The target is a cyclophilin-like domain-containing protein from Helicobacter.

Target sequence: MQIQMQFQGKSFVLTLENNAAARDFYALLPLALSFSDYVGKEKIARLDKSLSTQESGEYDPQSGDFFYFAPWGNVGIFYAKQPPYKGLVKLGAPKAEKESFITHLKAQKQDFILTIEKYPGREKNESLSRVF

Starting binder: QSLRDRIAERPAQSVVRRLREGAAIGASLEDLADVLRWHVAVFDQDPGQARQLRAEIARDPEIAELYRRVFQ

Modelled complex:
């Protein structure tokens, strides 16, 4: 499963993990979400649907990782290193251009809309009506 | 102009706001405690951030109570 993220004039492809949360997320696409900065290390957005998780143990996040945090119901992207945290679920990571992806995230100094769609795209007539 | 008018929220303020958001959506006491513990540990890596986080916690009676329950 691959997704395309587009924000502030650039597009990036991510490869999703093979887990229940990532599959549930993929089924919700396309989405447009408002991302905001969190503590100078993450860009986060609320998700109005719960994802299925079977999490046990900790994952060690890396810069560029796309994640889900069930207790708050948000998705996010790390653009700086954070320690491992219980309850974090990795959804995916950049397929390529990881440094460019991180740099573009860091450059956003205010809230921004990030659109997400299945990659390669398939059904264009449904994409906008489900998000806006 | 919206950028010029916006006062940037400091990291410590963001942590307290996130804990309040979690409480408002009904996050369990265990989840709130875990998030607080994690952020305290992260902020303690920098003395200035550690002091700022303690100050922001102290300003919020509900979060200050959570802090006492977690750290006694």
């Amino acid at each position: 499963m691959q997704i395309q993220m587009q924000f502030q004039g650039k597009s990036f492809v991510l490869t999703l993990e093979n887990n229940a949360a990532a599959r549930d997320f993929y089924a919700l696409l396309p989405l447009a979400l408002s991302f905001s900065d969190y503590v100078g290390k993450e860009k986060i957005a609320r998700l109005d649907k719960s994802l299925s998780t079977q999490e046990s143990g900790e994952y060690d996040p890396q810069s560029g990782d796309f994640f889900y945090f069930a207790p708050w119901g948000n998705v996010g992207i790390f653009y700086a290193k954070q320690p491992p945290y219980k309850g974090l679920v990795k959804l995916g990571a950049p397929k390529a251009e990881k440094e460019s992806f991180i740099t573009h995230l860091k450059a956003q100094k205010q809230d921004f809309i990030l659109t997400i769609e299945k990659y390669p795209g398939r059904e264009k007539n449904e994409s906008l009506s489900r998000v806006f | 102009q919206s950028l010029r008018d916006r006062i940037a929220e400091r990291p410590a303020q963001s942590v307290v706001r996130r804990l309040r958001e979690g409480a408002a959506i009904g996050a369990s006491l265990e989840d709130l405690a875990d998030v607080l513990r994690w952020h305290v540990a992260v902020f303690d890596q920098d003395p200035g951030q550690a002091r700022q986080l303690r100050a922001e916690i102290a300003r919020d009676p509900e979060i200050a109570e959570l802090y006492r329950r977690v750290f006694q």

All structures and effects on binding are computed predictions, untested by experiment.

The first candidate carries the binder mutation W38Y, and the predicted verdict is neutral. On helix 2, the tryptophan lies against target Q82, P83 and Y85 and hydrogen-bonds to the P84 backbone. Tyrosine keeps the P83 and Y85 packing and bonds to the P83 backbone instead, so either aromatic ring appears to serve. The starting design stays.

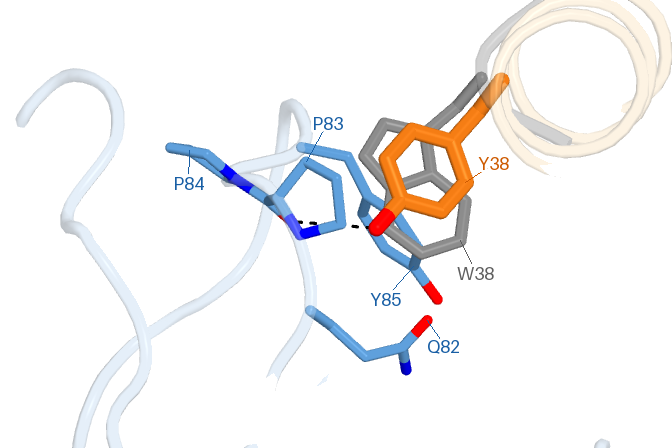
W38Y beside target Q82, P83, P84 and Y85, with the old side chain gray, the new one orange and target residues blue. Here and below, any dashes link polar atoms that lie close in one sampled model; the text counts only contacts that most of the models share.

The G22Q variant's predicted affinity sinks far below that of the starting design. The helix 1 glycine only grazes target W72, whereas glutamine presses against it. The binder shifts, and its R18 loses both packing with target Y38 and a backbone hydrogen bond to W72. Glycine may leave room that the target's indole ring needs.

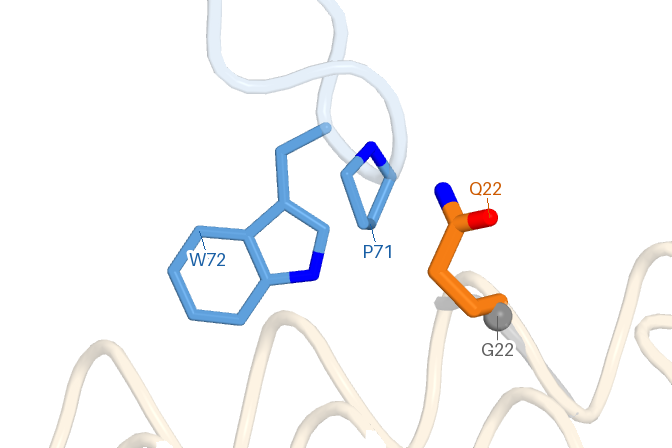
G22Q near target P71 and W72, with the old binder superimposed on the new pose.

For S14E, L32I and W38Y together, modeling indicates improved binding. On helix 1, E14 keeps serine's contact with target Y38 and adds packing and a backbone hydrogen bond at V39, despite the like charge of target D37 nearby. Binder I32 touches target W72 more lightly than leucine, while binder Y38 hydrogen-bonds to target Q82 and the P83 backbone. Glutamate's longer reach may help, but its share is not isolated. All three mutations are carried forward.

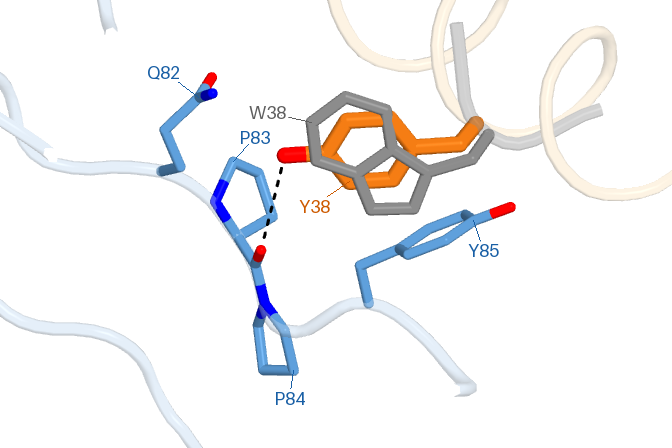
W38Y with target Q82, P83, P84 and Y85.

The expected effect of R18M, I25L and D31Y is much weaker binding. The original residues meet target Y38, P71, W72 and N74, but the variant cannot be placed reliably. Methionine cannot reproduce arginine's hydrogen bond to target N74, although any of the three mutations could be responsible.

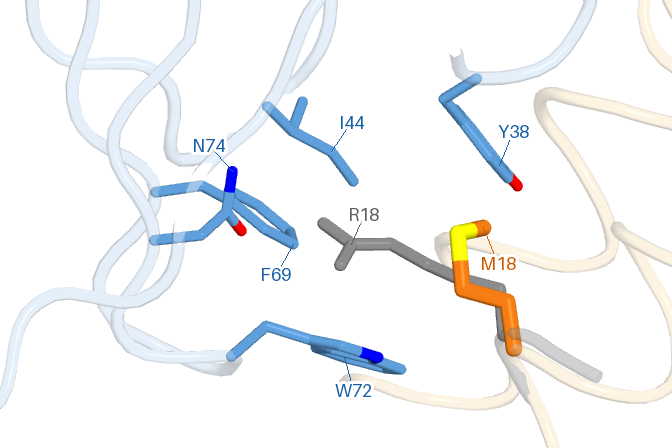
R18M superimposed on the earlier pose, near target Y38, W72 and N74.

The V15M variant shows far poorer predicted binding. Valine on helix 1 just brushes target Y38 and V39, while methionine reaches W72 in a shifted pose. Binder E14 loses its hold on target Y38 and the V39 backbone, and binder R18 approaches the likewise positive target R46. The longer side chain seems to gain its contact at its neighbors' expense.

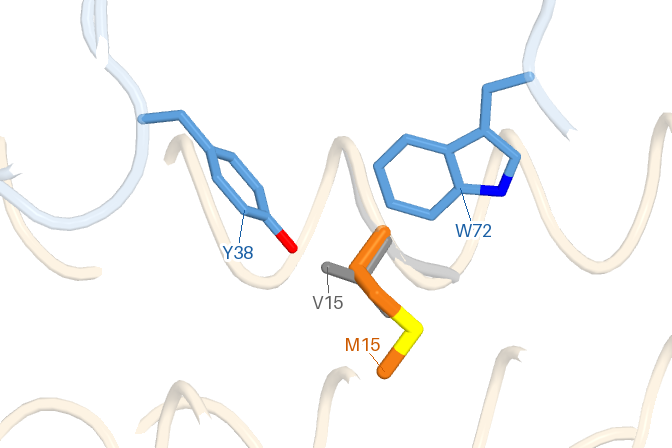
V15M near target Y38 and W72, with the old binder superimposed on the new pose.

G48R is evaluated next, and the computed call is neutral. Neither glycine nor arginine at this helix 3 position makes a lasting contact with the target, which probably explains the indifference. The mutation is not kept.

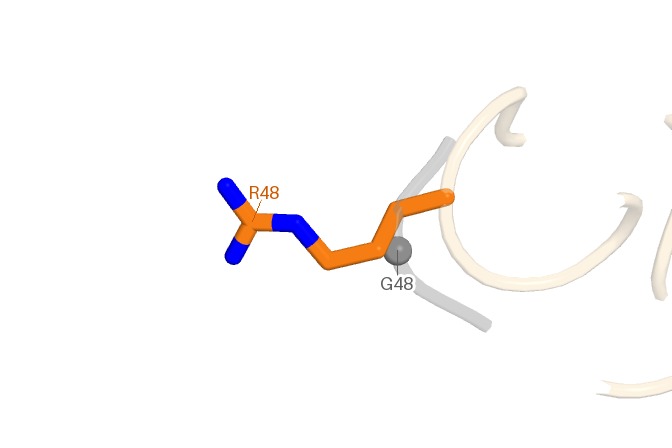
G48R, with no target residue close enough to draw.

For D31L, the predicted verdict is a loss. Aspartate on helix 2 rests against target P71, and leucine touches both P71 and W72. However, binder D34 loses its salt bridge to target K86, and binder V35 leaves target F69. The added hydrophobic contact apparently fails to repay these losses along the helix.

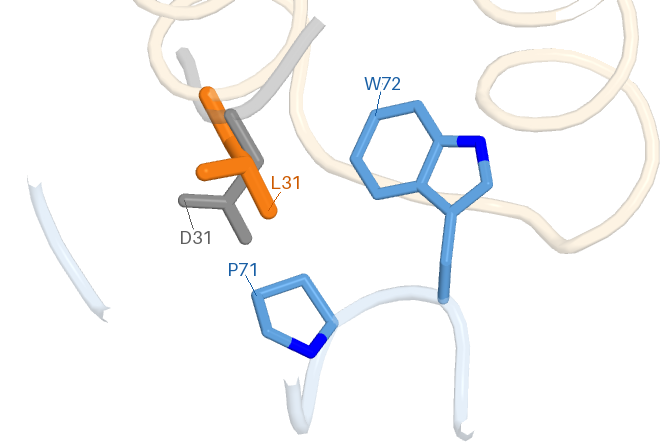
D31L beside target P71 and W72.

The V15D variant's modeled affinity falls far below that of the best design so far. Unlike the lightly touching valine, aspartate packs against target Y38 and hydrogen-bonds to it, yet the binder shifts and its E14 again loses its hold. Since a charged and a longer hydrophobic replacement both disturb the pose, the position seems to need valine's compact, nonpolar shape.

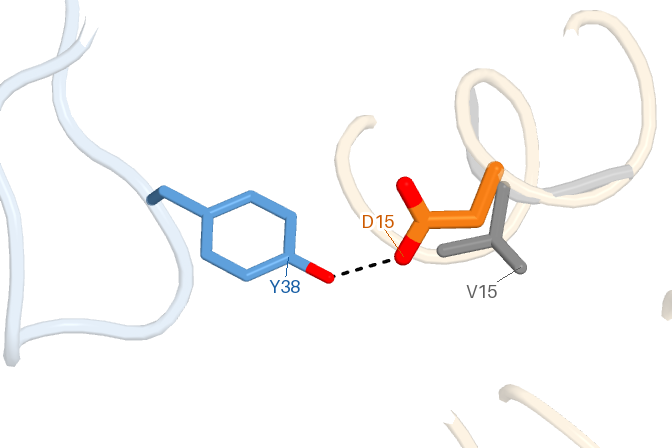
V15D near target Y38, with the old binder superimposed on the new pose.

Modeling of V15I, E21I and E30Y points to severely impaired binding. The original residues only skim the target, V15 at Y38 and V39, E21 at W72 and E30 at K86. No dependable pose emerges, so contacts cannot explain the result, though it fits the sensitivity of binder position 15.

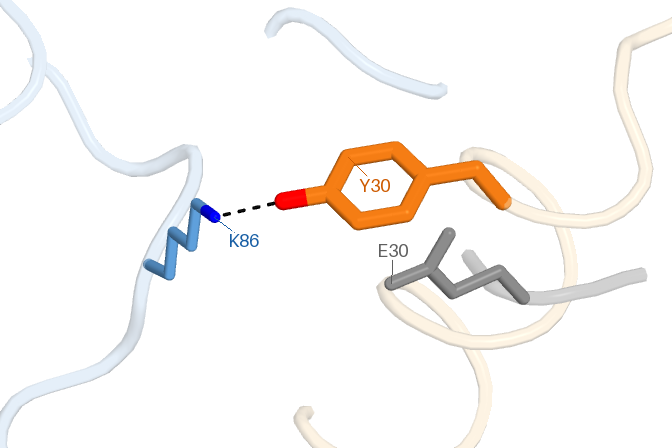
E30Y with target K86.

The expected effect of G22A is that binding gets much weaker. Alanine adds only a methyl group where glycine grazes target W72, yet the binder no longer has a well-defined placement. Together with G22Q, this suggests that there is no room for a side chain here.

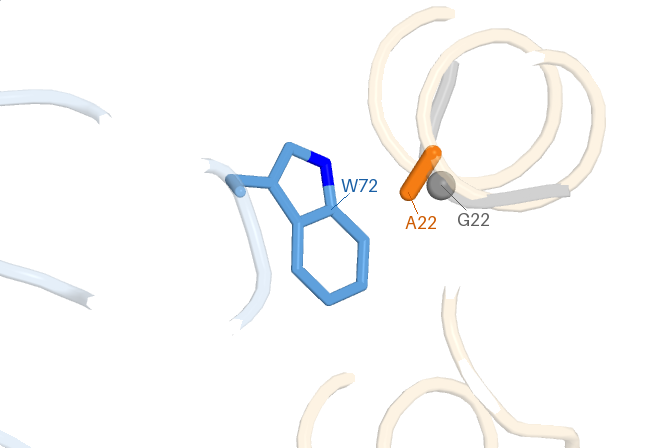
G22A superimposed on the earlier pose, beside target W72.

The variant with E14Y, E21H and V35A shows far poorer computed binding. It replaces the glutamate that bonds to the target's V39 backbone, alters a marginal neighbor of target W72, and shortens the valine that covers target F69 and W72. Lost hydrogen bonding and lost packing are both plausible causes, but no trustworthy pose is available to distinguish them.

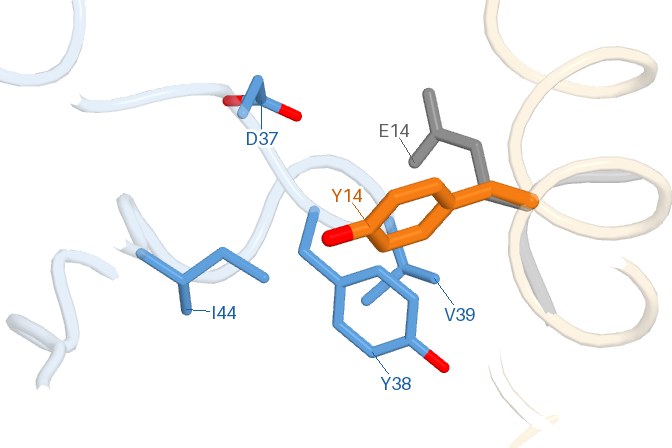
E14Y superimposed on the earlier pose, near target D37, Y38, V39 and I44.

When P11Y is evaluated, the prediction is favorable. Proline on helix 1 touches target V39, and tyrosine extends that contact to G40. A flat ring plausibly suits the backbone that a glycine leaves exposed, and removing proline may also help the helix. P11Y joins the best design so far.

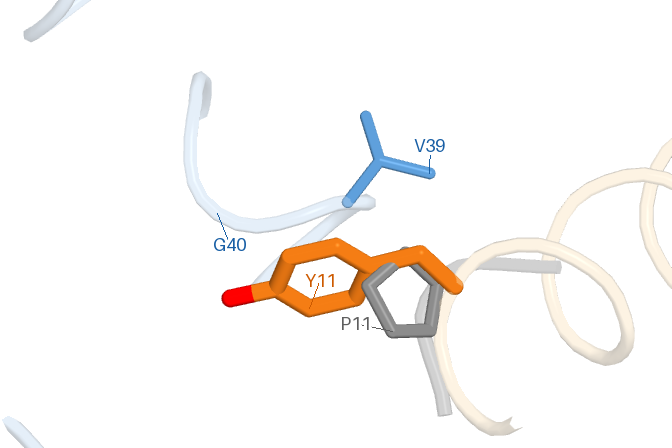
P11Y beside target V39 and G40.

The modeled verdict on R18H is neutral. Histidine retains the packing against target Y38 and W72 and the backbone hydrogen bond to W72, and trades the N74 bond for another to W72. Binder Y38 loses its bond to target Q82. The retained contacts appear to matter more than arginine's charge, but without a gain, R18 stays.

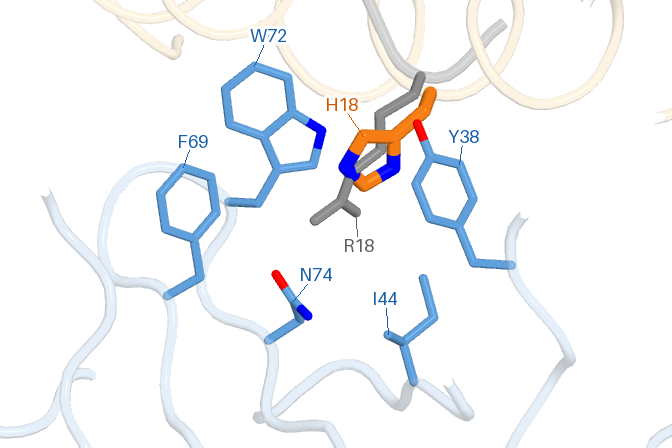
R18H among target Y38, I44, F69, W72 and N74.

With R18E, D34E and Y38L, predicted affinity drops below that of the best design so far. Binder E18 hydrogen-bonds to target W72 but gives up packing there, along with the N74 bond. E34 keeps aspartate's charge but loses the salt bridge to target K86. L38 still meets target P83 and Y85, without tyrosine's hydrogen bonds. Each loss may contribute.

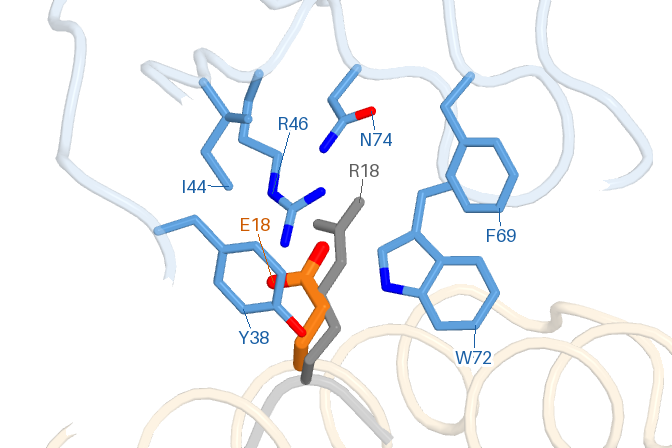
R18E among target Y38, R46, W72 and N74.

For Y11L, I25A and Y38W, modeling indicates greatly impaired binding. Binder L11 keeps target V39 but misses G40, and A25 falls short of target W72, which isoleucine covers. W38 retains contact with target Q82, Y85 and the P83 backbone, and binder D34 gains packing with Y85. Because tryptophan and tyrosine perform alike in the starting design, the smaller side chains at 11 and 25 are the likelier causes.

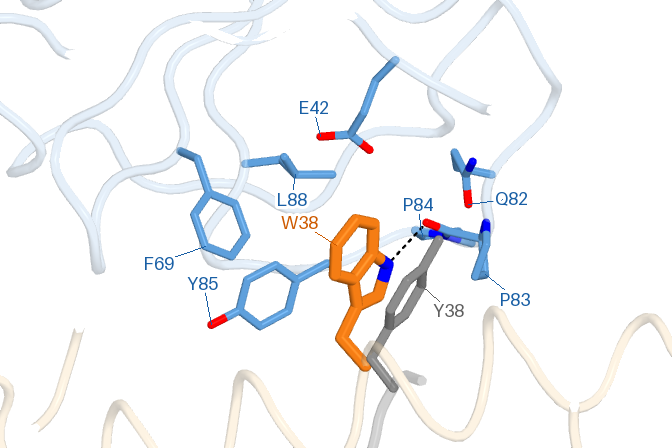
Y38W with target Q82, P83, P84, Y85 and their neighbors.

A27R, D31R and Y38S are expected to make binding much weaker. The binder's loop residue A27 and nearby D31 ordinarily sit against target W72 and P71, but this candidate finds no reliable pose. The arginines might crowd that patch, while serine removes the ring that lies against target P83 and Y85. These effects cannot be separated.

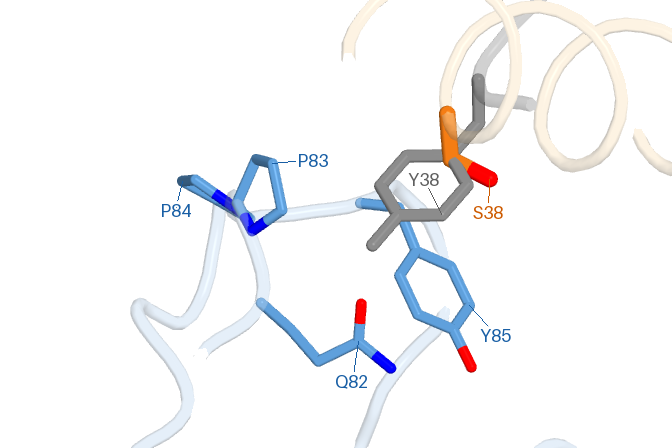
Y38S superimposed on the earlier pose, near target Q82, P83, P84 and Y85.

The variant with I25E, D34E and Y38I shows poorer predicted binding. Binder E25 scarcely meets target W72, E34 touches target K86 without a salt bridge, and I38 keeps the packing at target P83 and Y85 but not tyrosine's hydrogen bonds. Binder H39 gains packing and a hydrogen bond with target Y85, apparently too little to compensate.

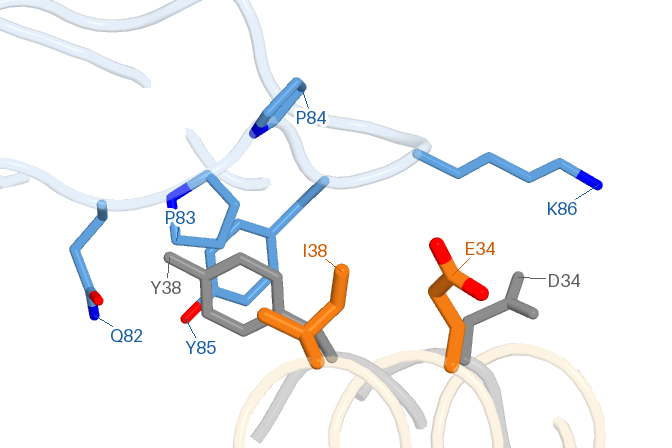
Y38I and D34E beside target Q82, P83, P84, Y85 and K86.

The best design overall carries P11Y, S14E, L32I and W38Y. It is predicted to bind far better than the starting design, with a confidently modeled interface.

Final binder: QSLRDRIAERYAQEVVRRLREGAAIGASLEDIADVLRYHVAVFDQDPGQARQLRAEIARDPEIAELYRRVFQ

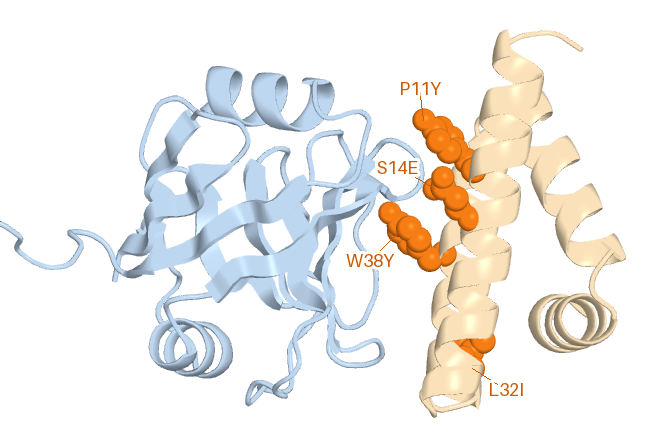
The final complex, with the target pale blue, the binder pale orange and the mutated side chains as orange spheres.

The predictions favor a binder that surrounds target W72 without crowding it. Binder I25, A27, I32 and V35 supply nonpolar packing, while G22 appears to supply space. Position 18 suits a residue that both packs against target Y38 and W72 and makes hydrogen bonds, as arginine and histidine do. Further along helix 1, the favored arrangement has Y11 over target V39 and G40, E14 bonded to the V39 backbone, and valine at 15.

On helix 2, the predictions favor tyrosine or tryptophan at 38 against the target's Q82 to Y85 loop, aspartate at 31 beside target P71, and aspartate at 34 for the salt bridge to target K86. Binder H39, never varied, hydrogen-bonds to target Y38. The clearest things to avoid are a side chain at binder position 22, replacement of V15, and new contacts gained by displacing existing ones. A residue that hardly touches the target can still be decisive for the predicted fit.